# Side-chain swaps in a nanobody directed at Nocardia PqqD

The target was coenzyme PQQ synthesis protein D (PqqD) from Nocardia.

Target sequence: MTPKQLADISVALQPHAVCRRTTSGLTMLFDRAKGVMYELNESASAIVELLSTDPMPVGQIVDTLCAQFEAPSEEIAADVQVFVDDFLEAGMLKTS

Starting nanobody, numbered sequentially along the chain: QVQLQESGGGLVQAGDSLRLSCTTSGSLSEFRSVGWFRQAPGEEREFGASIRVTGILLYADSVKGRFTISRDNAKNTVYLQMNSLKAEDTAVYYCAAALPGGTVDVEDYDYWGQGTQVTVSS

Predicted complex (target, then binder):
């Protein structure tokens, strides 16, 4: 799937994927089905926080992060795509 | 052919620390996930901790807060720092690497080291 085709797809956290923001501002993501915890980095924390309330199109995730980070938009889009693909395969995200 | 080699196991007392190393024959960036499983006598191999290509860290509930996983991409090495060791941490520790999609299941991991014994006496 190309980055533009992925941009129109909405993603959401699975019900068993529970996020919790720490006092440091980073996010912990818990997989209650498998009994593991994810320690997220700054960009992954930002993505999960956007998804914590509602599904979001991948393109909107990219646009929002471009406003927050100083990296080139193409690099942000690639990082979001890698994250989304990874967490869909891990069963922490779903398409909606 | 990818090869994984563990080191750093041994016999220690409860409360002690150990650091395990896993060196890969290829670049760490080739794998979706590199991490550690452990197998106590008579038990199935269970997930401990992993580091994903993105840098995101995973920990089983049983080791969170005591174990820390890290990597050195220049050395193609993943480390497991094990603190506050308990007798129930006694196991053979296996390094494992997954090319696609792996998280916590043994079946998700494509490459395995030979294992290093960790024994914690009380």
């Amino acid at each position: 799937m190309t980055p533009k085709q992925l941009a129109d797809i909405s993603v959401a956290l699975q019900p068993h994927a529970v996020c919790r923001r720490t006092t440091s501002g980073l996010t912990m993501l818990f997989d209650r089905a498998k009994g593991v915890m994810y320690e997220l980095n700054e960009s992954a924390s930002a993505i999960v926080e956007l998804l914590s309330t509602d599904p979001m199109p991948v393109g909107q995730i990219v646009d929002t992060l471009c406003a927050q980070f100083e990296a080139p938009s193409e690099e942000i889009a690639a990082d979001v795509q890698v994250f989304v693909d990874d967490f869909l395969e891990a069963g922490m995200l779903k398409t909606s | 052919q990818v090869q994984l080699q563990e080191s750093g196991g041994g016999l220690v007392q409860a409360g002690d620390s150990l650091r395990l190393s896993c060196t890969t024959s290829g670049s760490l960036s080739e794998f979706r996930s590199v991490g550690w499983f452990r197998q106590a006598p008579g038990e199935e191999r269970e997930f401990g901790a992993s580091i994903r290509v993105t840098g995101i860290l995973l920990y089983a509930d049983s080791v969170k807060g005591r174990f820390t996983i890290s990597r050195d991409n220049a050395k193609n090495t993943v480390y497991l720092q094990m603190n506050s060791l308990k007798a129930e941490d006694t196991a053979v520790y296996y390094c494992a690497a997954a090319l696609p999609g792996g998280t916590v299941d043994v079946e998700d991991y494509d490459y395995w080291g030979q294992g290093t014994q960790v024994t914690v006496s009380s």

All structures and binding outcomes described here were predicted by computation, and none was measured.

## 1. Ile56 to Leu and Tyr59 to Leu

Both swaps lay in the binder's CDR2. Ile56 had rested against target Tyr38, Leu40, Ala44, Phe83 and Phe87, while Tyr59 had touched target Glu39 and paired with the backbone of Met37. Following the swaps, the target was predicted to be bound far worse than by the starting design, which remained the template. No reliable pose emerged, so contacts could not explain the loss or assign it to either swap.

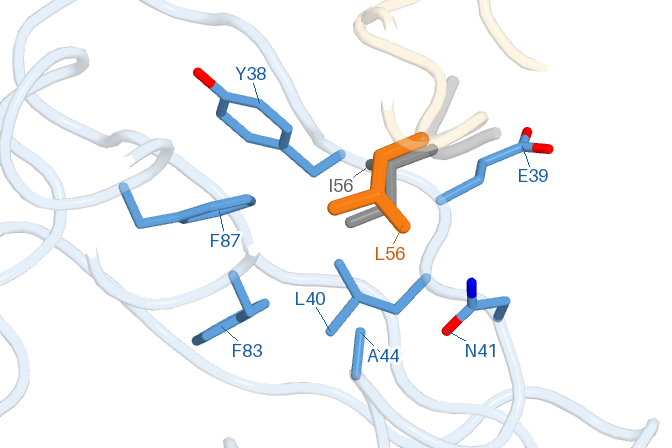
Ile56 to Leu near target Tyr38, Leu40, Phe83 and Phe87, with the old side chain gray, the new one orange and target residues blue. The close-ups each come from a single predicted structure, whose polar contacts are dashed; only those that persist from model to model count as bonds in the text.

## 2. Ile56 to Leu and Asp105 to Asn

Leucine again replaced Ile56 on the target's hydrophobic patch, and CDR3 Asp105, which had only grazed target Lys34, became asparagine. In the model, this pair appeared to leave the binder far worse at binding, and it was discarded.

Leu56 kept most of the patch but exchanged target Tyr38 for Asn41, and Asn105 made no lasting contact. Moving the side-chain branch may have disturbed the fit, or removing a negative charge near the lysine may have cost an attraction.

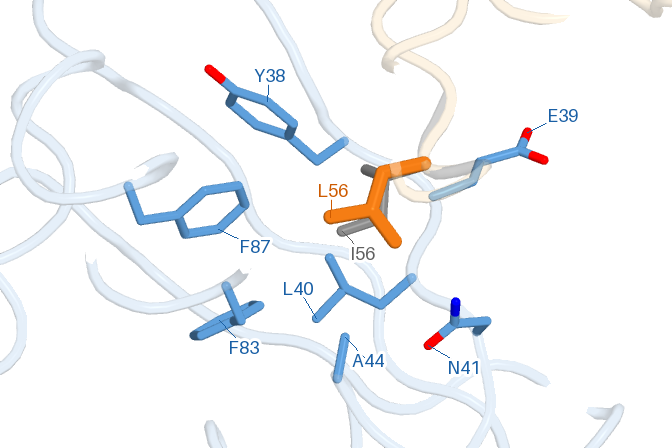
Ile56 to Leu among target Tyr38, Leu40, Asn41, Ala44, Phe83 and Phe87.

## 3. Leu57 to Val and Tyr59 to Val

Binder Leu57 and Tyr59 had formed backbone hydrogen bonds with a target strand, at Glu39 and Met37 respectively. The double valine mutant was classified as reducing predicted affinity, and the template stood.

Both bonds survived, and Val57 gained contact with target Glu39. However, Val59 no longer reached that glutamate, and binder Asp61 lost its packing against target Gly35. Valine was probably too short to replace the tyrosine ring.

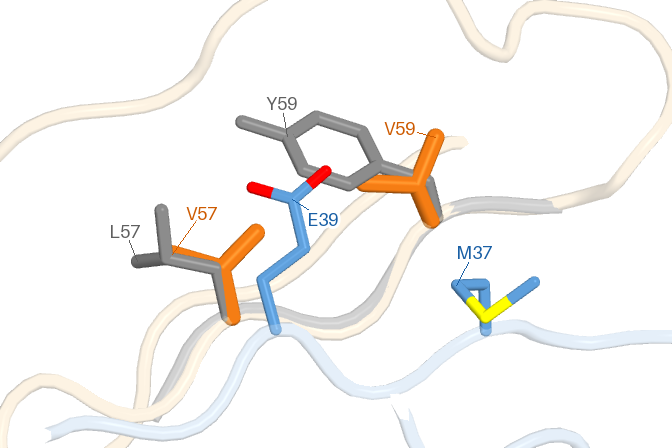
Tyr59 to Val and Leu57 to Val beside target Met37 and Glu39.

## 4. Ile56 to Leu and Leu57 to Arg

Binder Ile56 had occupied the hydrophobic patch, with Leu57 bonded to the backbone of target Glu39. When leucine and arginine were put in their places, predicted affinity fell sharply, and neither was kept. Although arginine could in principle pair with the glutamate, the complex could not be modelled with confidence and the cause remained open.

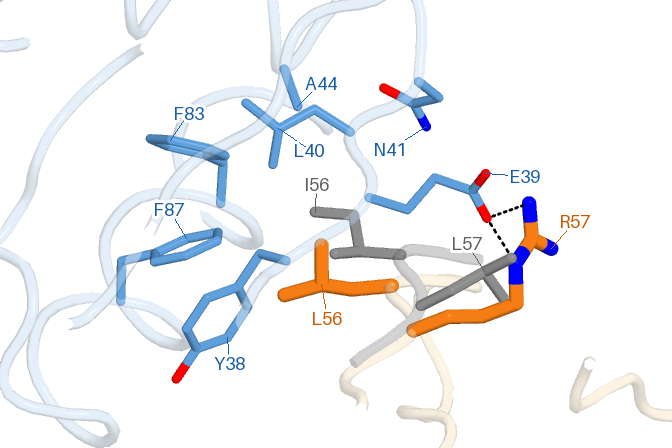
Ile56 to Leu and Leu57 to Arg with target Tyr38, Glu39, Leu40 and Phe87.

## 5. Tyr59 to Asp and Gly101 to Arg

The binder was changed at Tyr59, which had lain against target Glu39, and at CDR3 Gly101, whose backbone had hydrogen-bonded to target Glu89. What followed was a severe impairment of predicted binding, and the template was retained. No dependable pose was found. Repulsion between Asp59 and target Glu39 was a plausible cause, although that swap was not tested alone.

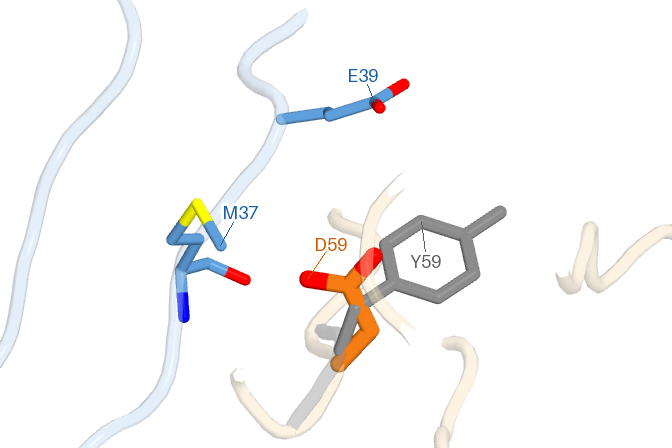
Tyr59 to Asp, laid onto the template's pose, near target Met37 and Glu39.

## 6. Glu30 to Ser and Leu58 to Val

Glu30 in CDR1 had made no persistent contact, whereas Leu58 in CDR2 had leaned on target Tyr38. Following these swaps, the target was expected to be bound better than by the template, and the mutant became the new template.

Val58 touched target Val36 as well as Tyr38, while Ser30 also lacked a partner. Compact, β-branched valine favors strand geometry and may have suited this segment, though removing an acid from a binder facing acidic target residues could also have helped.

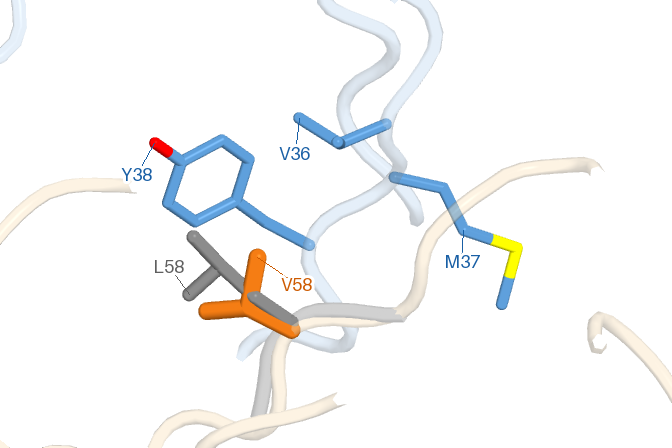
Leu58 to Val against target Val36, Met37 and Tyr38.

## 7. Leu57 to Val and Tyr59 to His

In the new template, Leu57 and Tyr59 still paired with the target strand, and the tyrosine lay across target Met37 and Glu39. In the model, these swaps appeared to leave the binder about as good at binding as before, and they were not adopted.

Both backbone bonds persisted. His59 stayed against target Met37 and hydrogen-bonded to Glu39, which Val57 also touched. Binder Ile56 lost target Tyr38, and binder Gly101 its bond to target Glu89. Since Val57 had fared worse alongside Val59, albeit on the earlier template, a flat ring seemed useful at position 59.

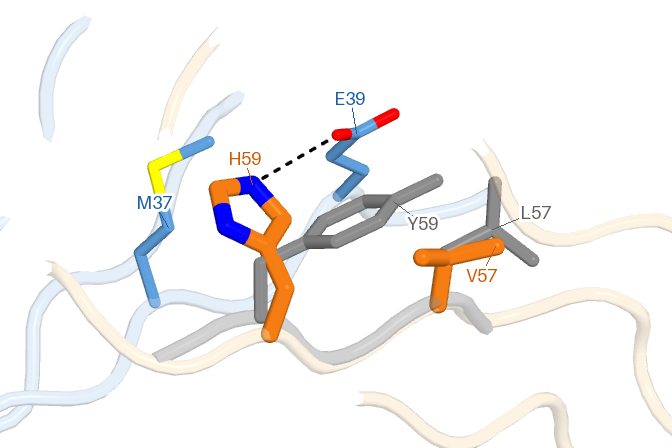
Tyr59 to His and Leu57 to Val beside target Met37 and Glu39.

## 8. Ile56 to Val and Val58 to Leu

This mutant shortened Ile56, then touching target Tyr38, Leu40, Phe83 and Phe87, and restored leucine where Val58 had met target Val36 and Tyr38. It was classified as roughly neutral for predicted affinity, leaving the template unchanged.

Val56 lost target Phe83, and Leu58 lost target Val36. Binder Tyr59 and Asp61 also shed contacts along the strand, while binder Thr103 gained a hydrogen bond to target Lys34. Valine, branched like isoleucine, perhaps preserved enough of the patch, but the contacts did not fully explain the tolerance.

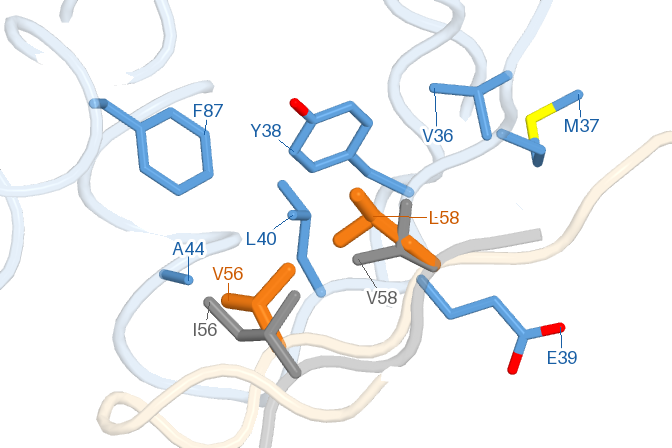
Ile56 to Val and Val58 to Leu with target Val36, Tyr38, Leu40 and Phe87.

## 9. Ile56 to Leu and Leu57 to Ile

Binder Ile56, on the hydrophobic patch, and Leu57, paired with target Glu39, exchanged identities. When these swaps were introduced, predicted affinity roughly held, and the template was kept.

Leu56 now met target Tyr38, Asp86 and Phe87, and Ile57 added packing against target Glu39. Binder Arg52 gained bonds to target Glu89 and the Asp86 backbone, while binder Thr54 traded target Asn41 for Val82. Leucine at 56 was therefore tolerable in some settings, possibly because Ile57 or the template's Val58 allowed a compensating shift.

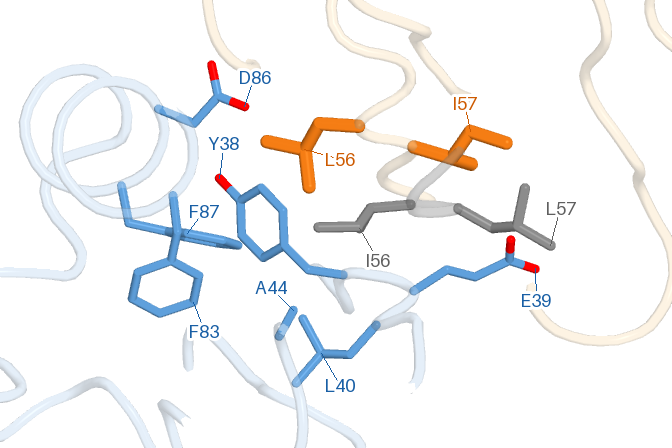
Ile56 to Leu and Leu57 to Ile with target Tyr38, Glu39, Asp86 and Phe87.

## 10. Arg32 to Ala and Arg52 to Ser

The binder was changed at two arginines: Arg32 in CDR1 had formed salt bridges with target Asp86 and Glu89, and Arg52 in CDR2 with Asp86. What followed was essentially no net effect on computed binding, and the template stayed.

Neither small residue held a contact. Binder Ile56, Gly101 and Thr103 also lost interactions, although Leu57 gained one with target Glu39. The bridges may have contributed little overall, as often happens when charged groups must give up water to pair.

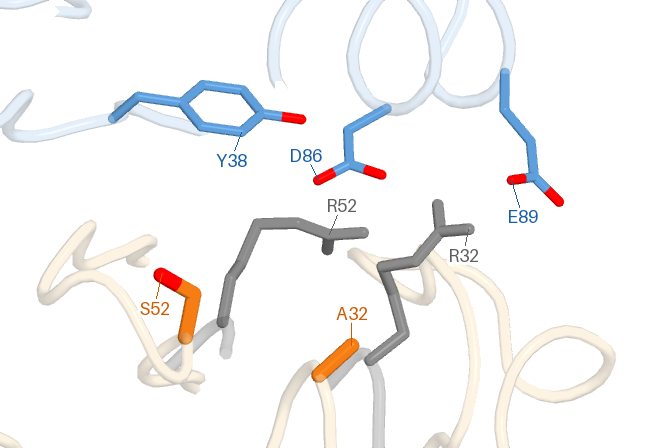
Arg32 to Ala and Arg52 to Ser near target Tyr38, Asp86 and Glu89.

## 11. Val58 to Glu and Asp105 to His

Binder Val58 had sat against target Val36 and Tyr38, and in this template Asp105 formed a salt bridge with target Lys34. Following the swaps, the target was predicted to be bound much more weakly, and both were dropped. The binder could not be placed reliably. A charge on a hydrophobic surface, loss of the bridge, or both could have been responsible.

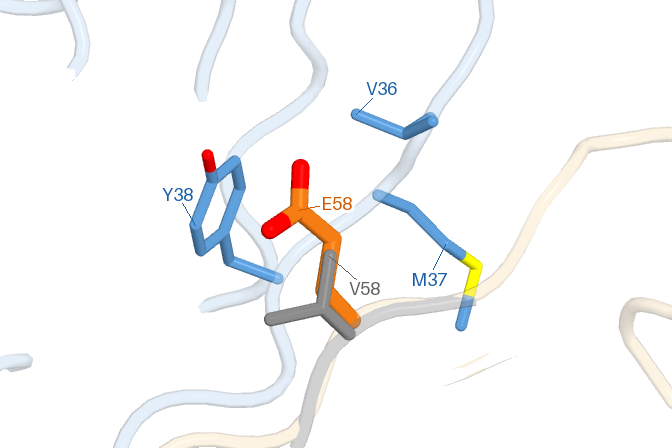
Val58 to Glu, laid onto the template's pose, near target Val36, Met37 and Tyr38.

## 12. Leu57 to Gly and Tyr59 to Asp

These swaps replaced the binder residues paired with target Glu39 and Met37. In the model, they appeared to leave the binder far poorer at binding, and the template stood. No convincing pose remained. Glycine may have loosened the paired backbone, and a second large loss with Asp59 was consistent with repulsion from target Glu39.

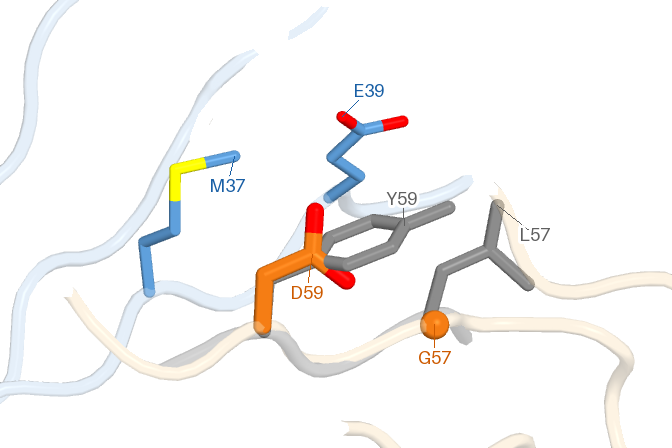
Tyr59 to Asp and Leu57 to Gly, laid onto the template's pose, beside target Met37 and Glu39.

## 13. Leu57 to Phe and Tyr59 to Arg

The same binder positions, facing target Glu39 and Met37, received an aromatic and a basic residue. The mutant was classified as lowering predicted affinity and was set aside.

The backbone bonds held, and Arg59 formed a salt bridge with target Glu39. Yet the tyrosine's packing disappeared, as did that of binder Asp61 against target Gly35. Complementary charge apparently could not replace the ring, although Phe57 may have shared responsibility.

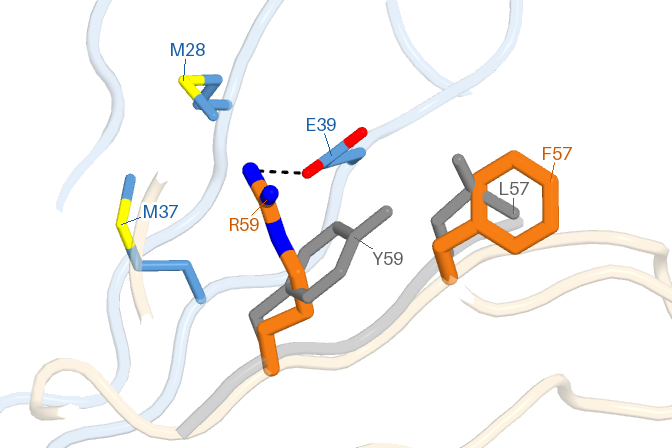
Tyr59 to Arg and Leu57 to Phe with target Met28, Met37 and Glu39.

## 14. Gly101 to Arg and Gly102 to Pro

In CDR3, Gly101 had bonded through its backbone to target Glu89, and Gly102 had lacked a stable partner. When arginine and proline were put in, predicted affinity rose, and this mutant became the template.

Arg101 lay against target Glu89 in a salt bridge, and Pro102 rested on target Asp86. Binder Arg32 and Arg52 gave up their bridges to Glu89 and Asp86 respectively. Added packing and a stiffer loop probably outweighed those losses, though the swaps were not separated. The result also pointed toward Asp59 as the liability in mutant 5.

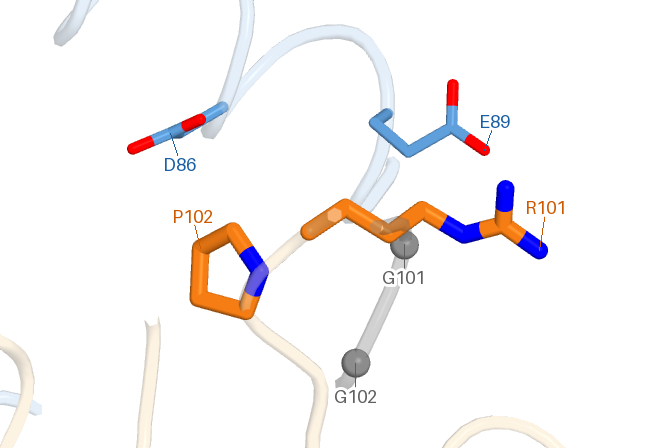
Gly101 to Arg and Gly102 to Pro against target Asp86 and Glu89.

## 15. Arg52 to Tyr and Leu57 to Lys

The binder was changed at Arg52, now resting on target Tyr38, and Leu57, which touched target Glu39 and bonded to its backbone. What followed was an enhancement of predicted binding, and both swaps entered the template.

Tyr52 met target Phe87, while binder Ile56 lost target Tyr38. Lys57 kept only the backbone bond, forming no salt bridge. Aromatic packing may have made better use of position 52, and lysine may have added longer-range attraction, but neither could be credited alone.

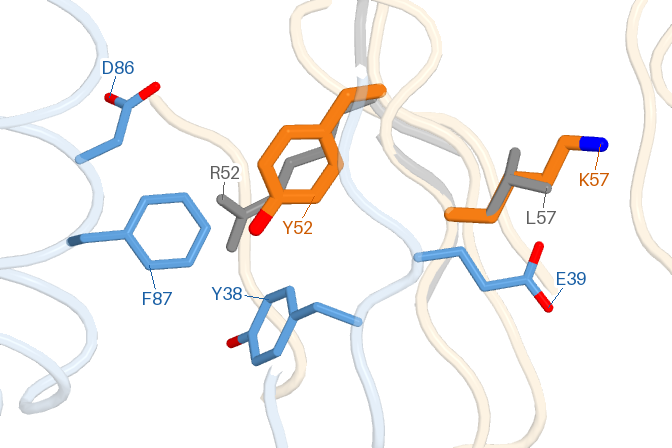
Leu57 to Lys and Arg52 to Tyr with target Tyr38, Glu39, Asp86 and Phe87.

## 16. Arg32 to Asp and Asp105 to Pro

Binder Arg32 and Asp105 had formed salt bridges with target Asp86 and Lys34 respectively. Following the swaps, the target was expected to be bound far worse than by the template, which was retained. No trustworthy pose was obtained. Because alanine had been tolerated at position 32, repulsion by Asp32 or disruption of CDR3 and its bridge by Pro105 seemed likelier than simple loss of the arginine.

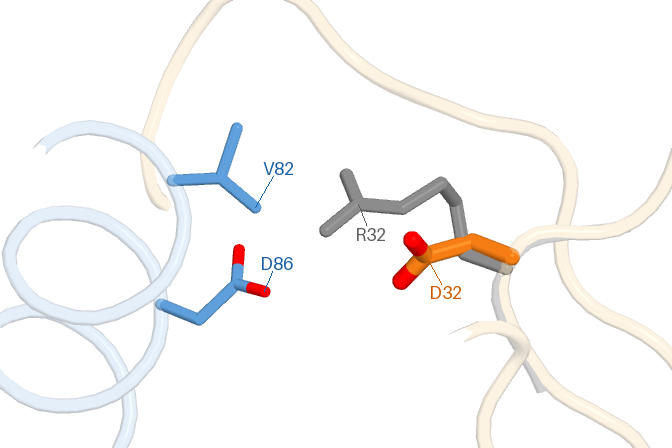
Arg32 to Asp, laid onto the template's pose, near target Val82 and Asp86.

## What the predictions favored

The best design was mutant 15, predicted to bind far better than the start through a confidently modelled interface. It carried Glu30 to Ser, Arg52 to Tyr, Leu57 to Lys, Leu58 to Val, Gly101 to Arg and Gly102 to Pro.

Final sequence: QVQLQESGGGLVQAGDSLRLSCTTSGSLSSFRSVGWFRQAPGEEREFGASIYVTGIKVYADSVKGRFTISRDNAKNTVYLQMNSLKAEDTAVYYCAAALPRPTVDVEDYDYWGQGTQVTVSS

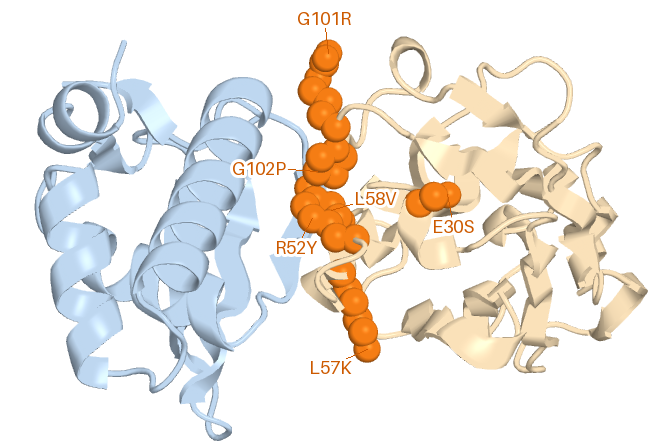
The whole final complex, with the target pale blue, the binder pale orange and side chains differing from the start as orange spheres.

The predictions favored a binder whose residues 57, 59 and 61 paired with the target backbone at Glu39, Met37 and Gly35. Along this segment they preferred a ring at 59, tyrosine or histidine, and a compact hydrophobic residue at 58 against target Val36 and Tyr38. Position 57 accepted leucine, valine, isoleucine or lysine. The target's patch around Leu40 and Phe87 suited isoleucine or valine at binder position 56, with tyrosine at 52, whereas leucine at 56 was tolerated in only one setting.

Target Glu89 and Asp86 were best met by binder Arg101 and Pro102, and target Lys34 by binder Asp105, while the original arginine bridges appeared dispensable. Because swaps came in pairs, individual liabilities remained inferences, but the predictions disfavored mutants with acids at 32, 58 or 59, aliphatic residues or arginine at 59, glycine or arginine at 57, or any tested replacement of Asp105.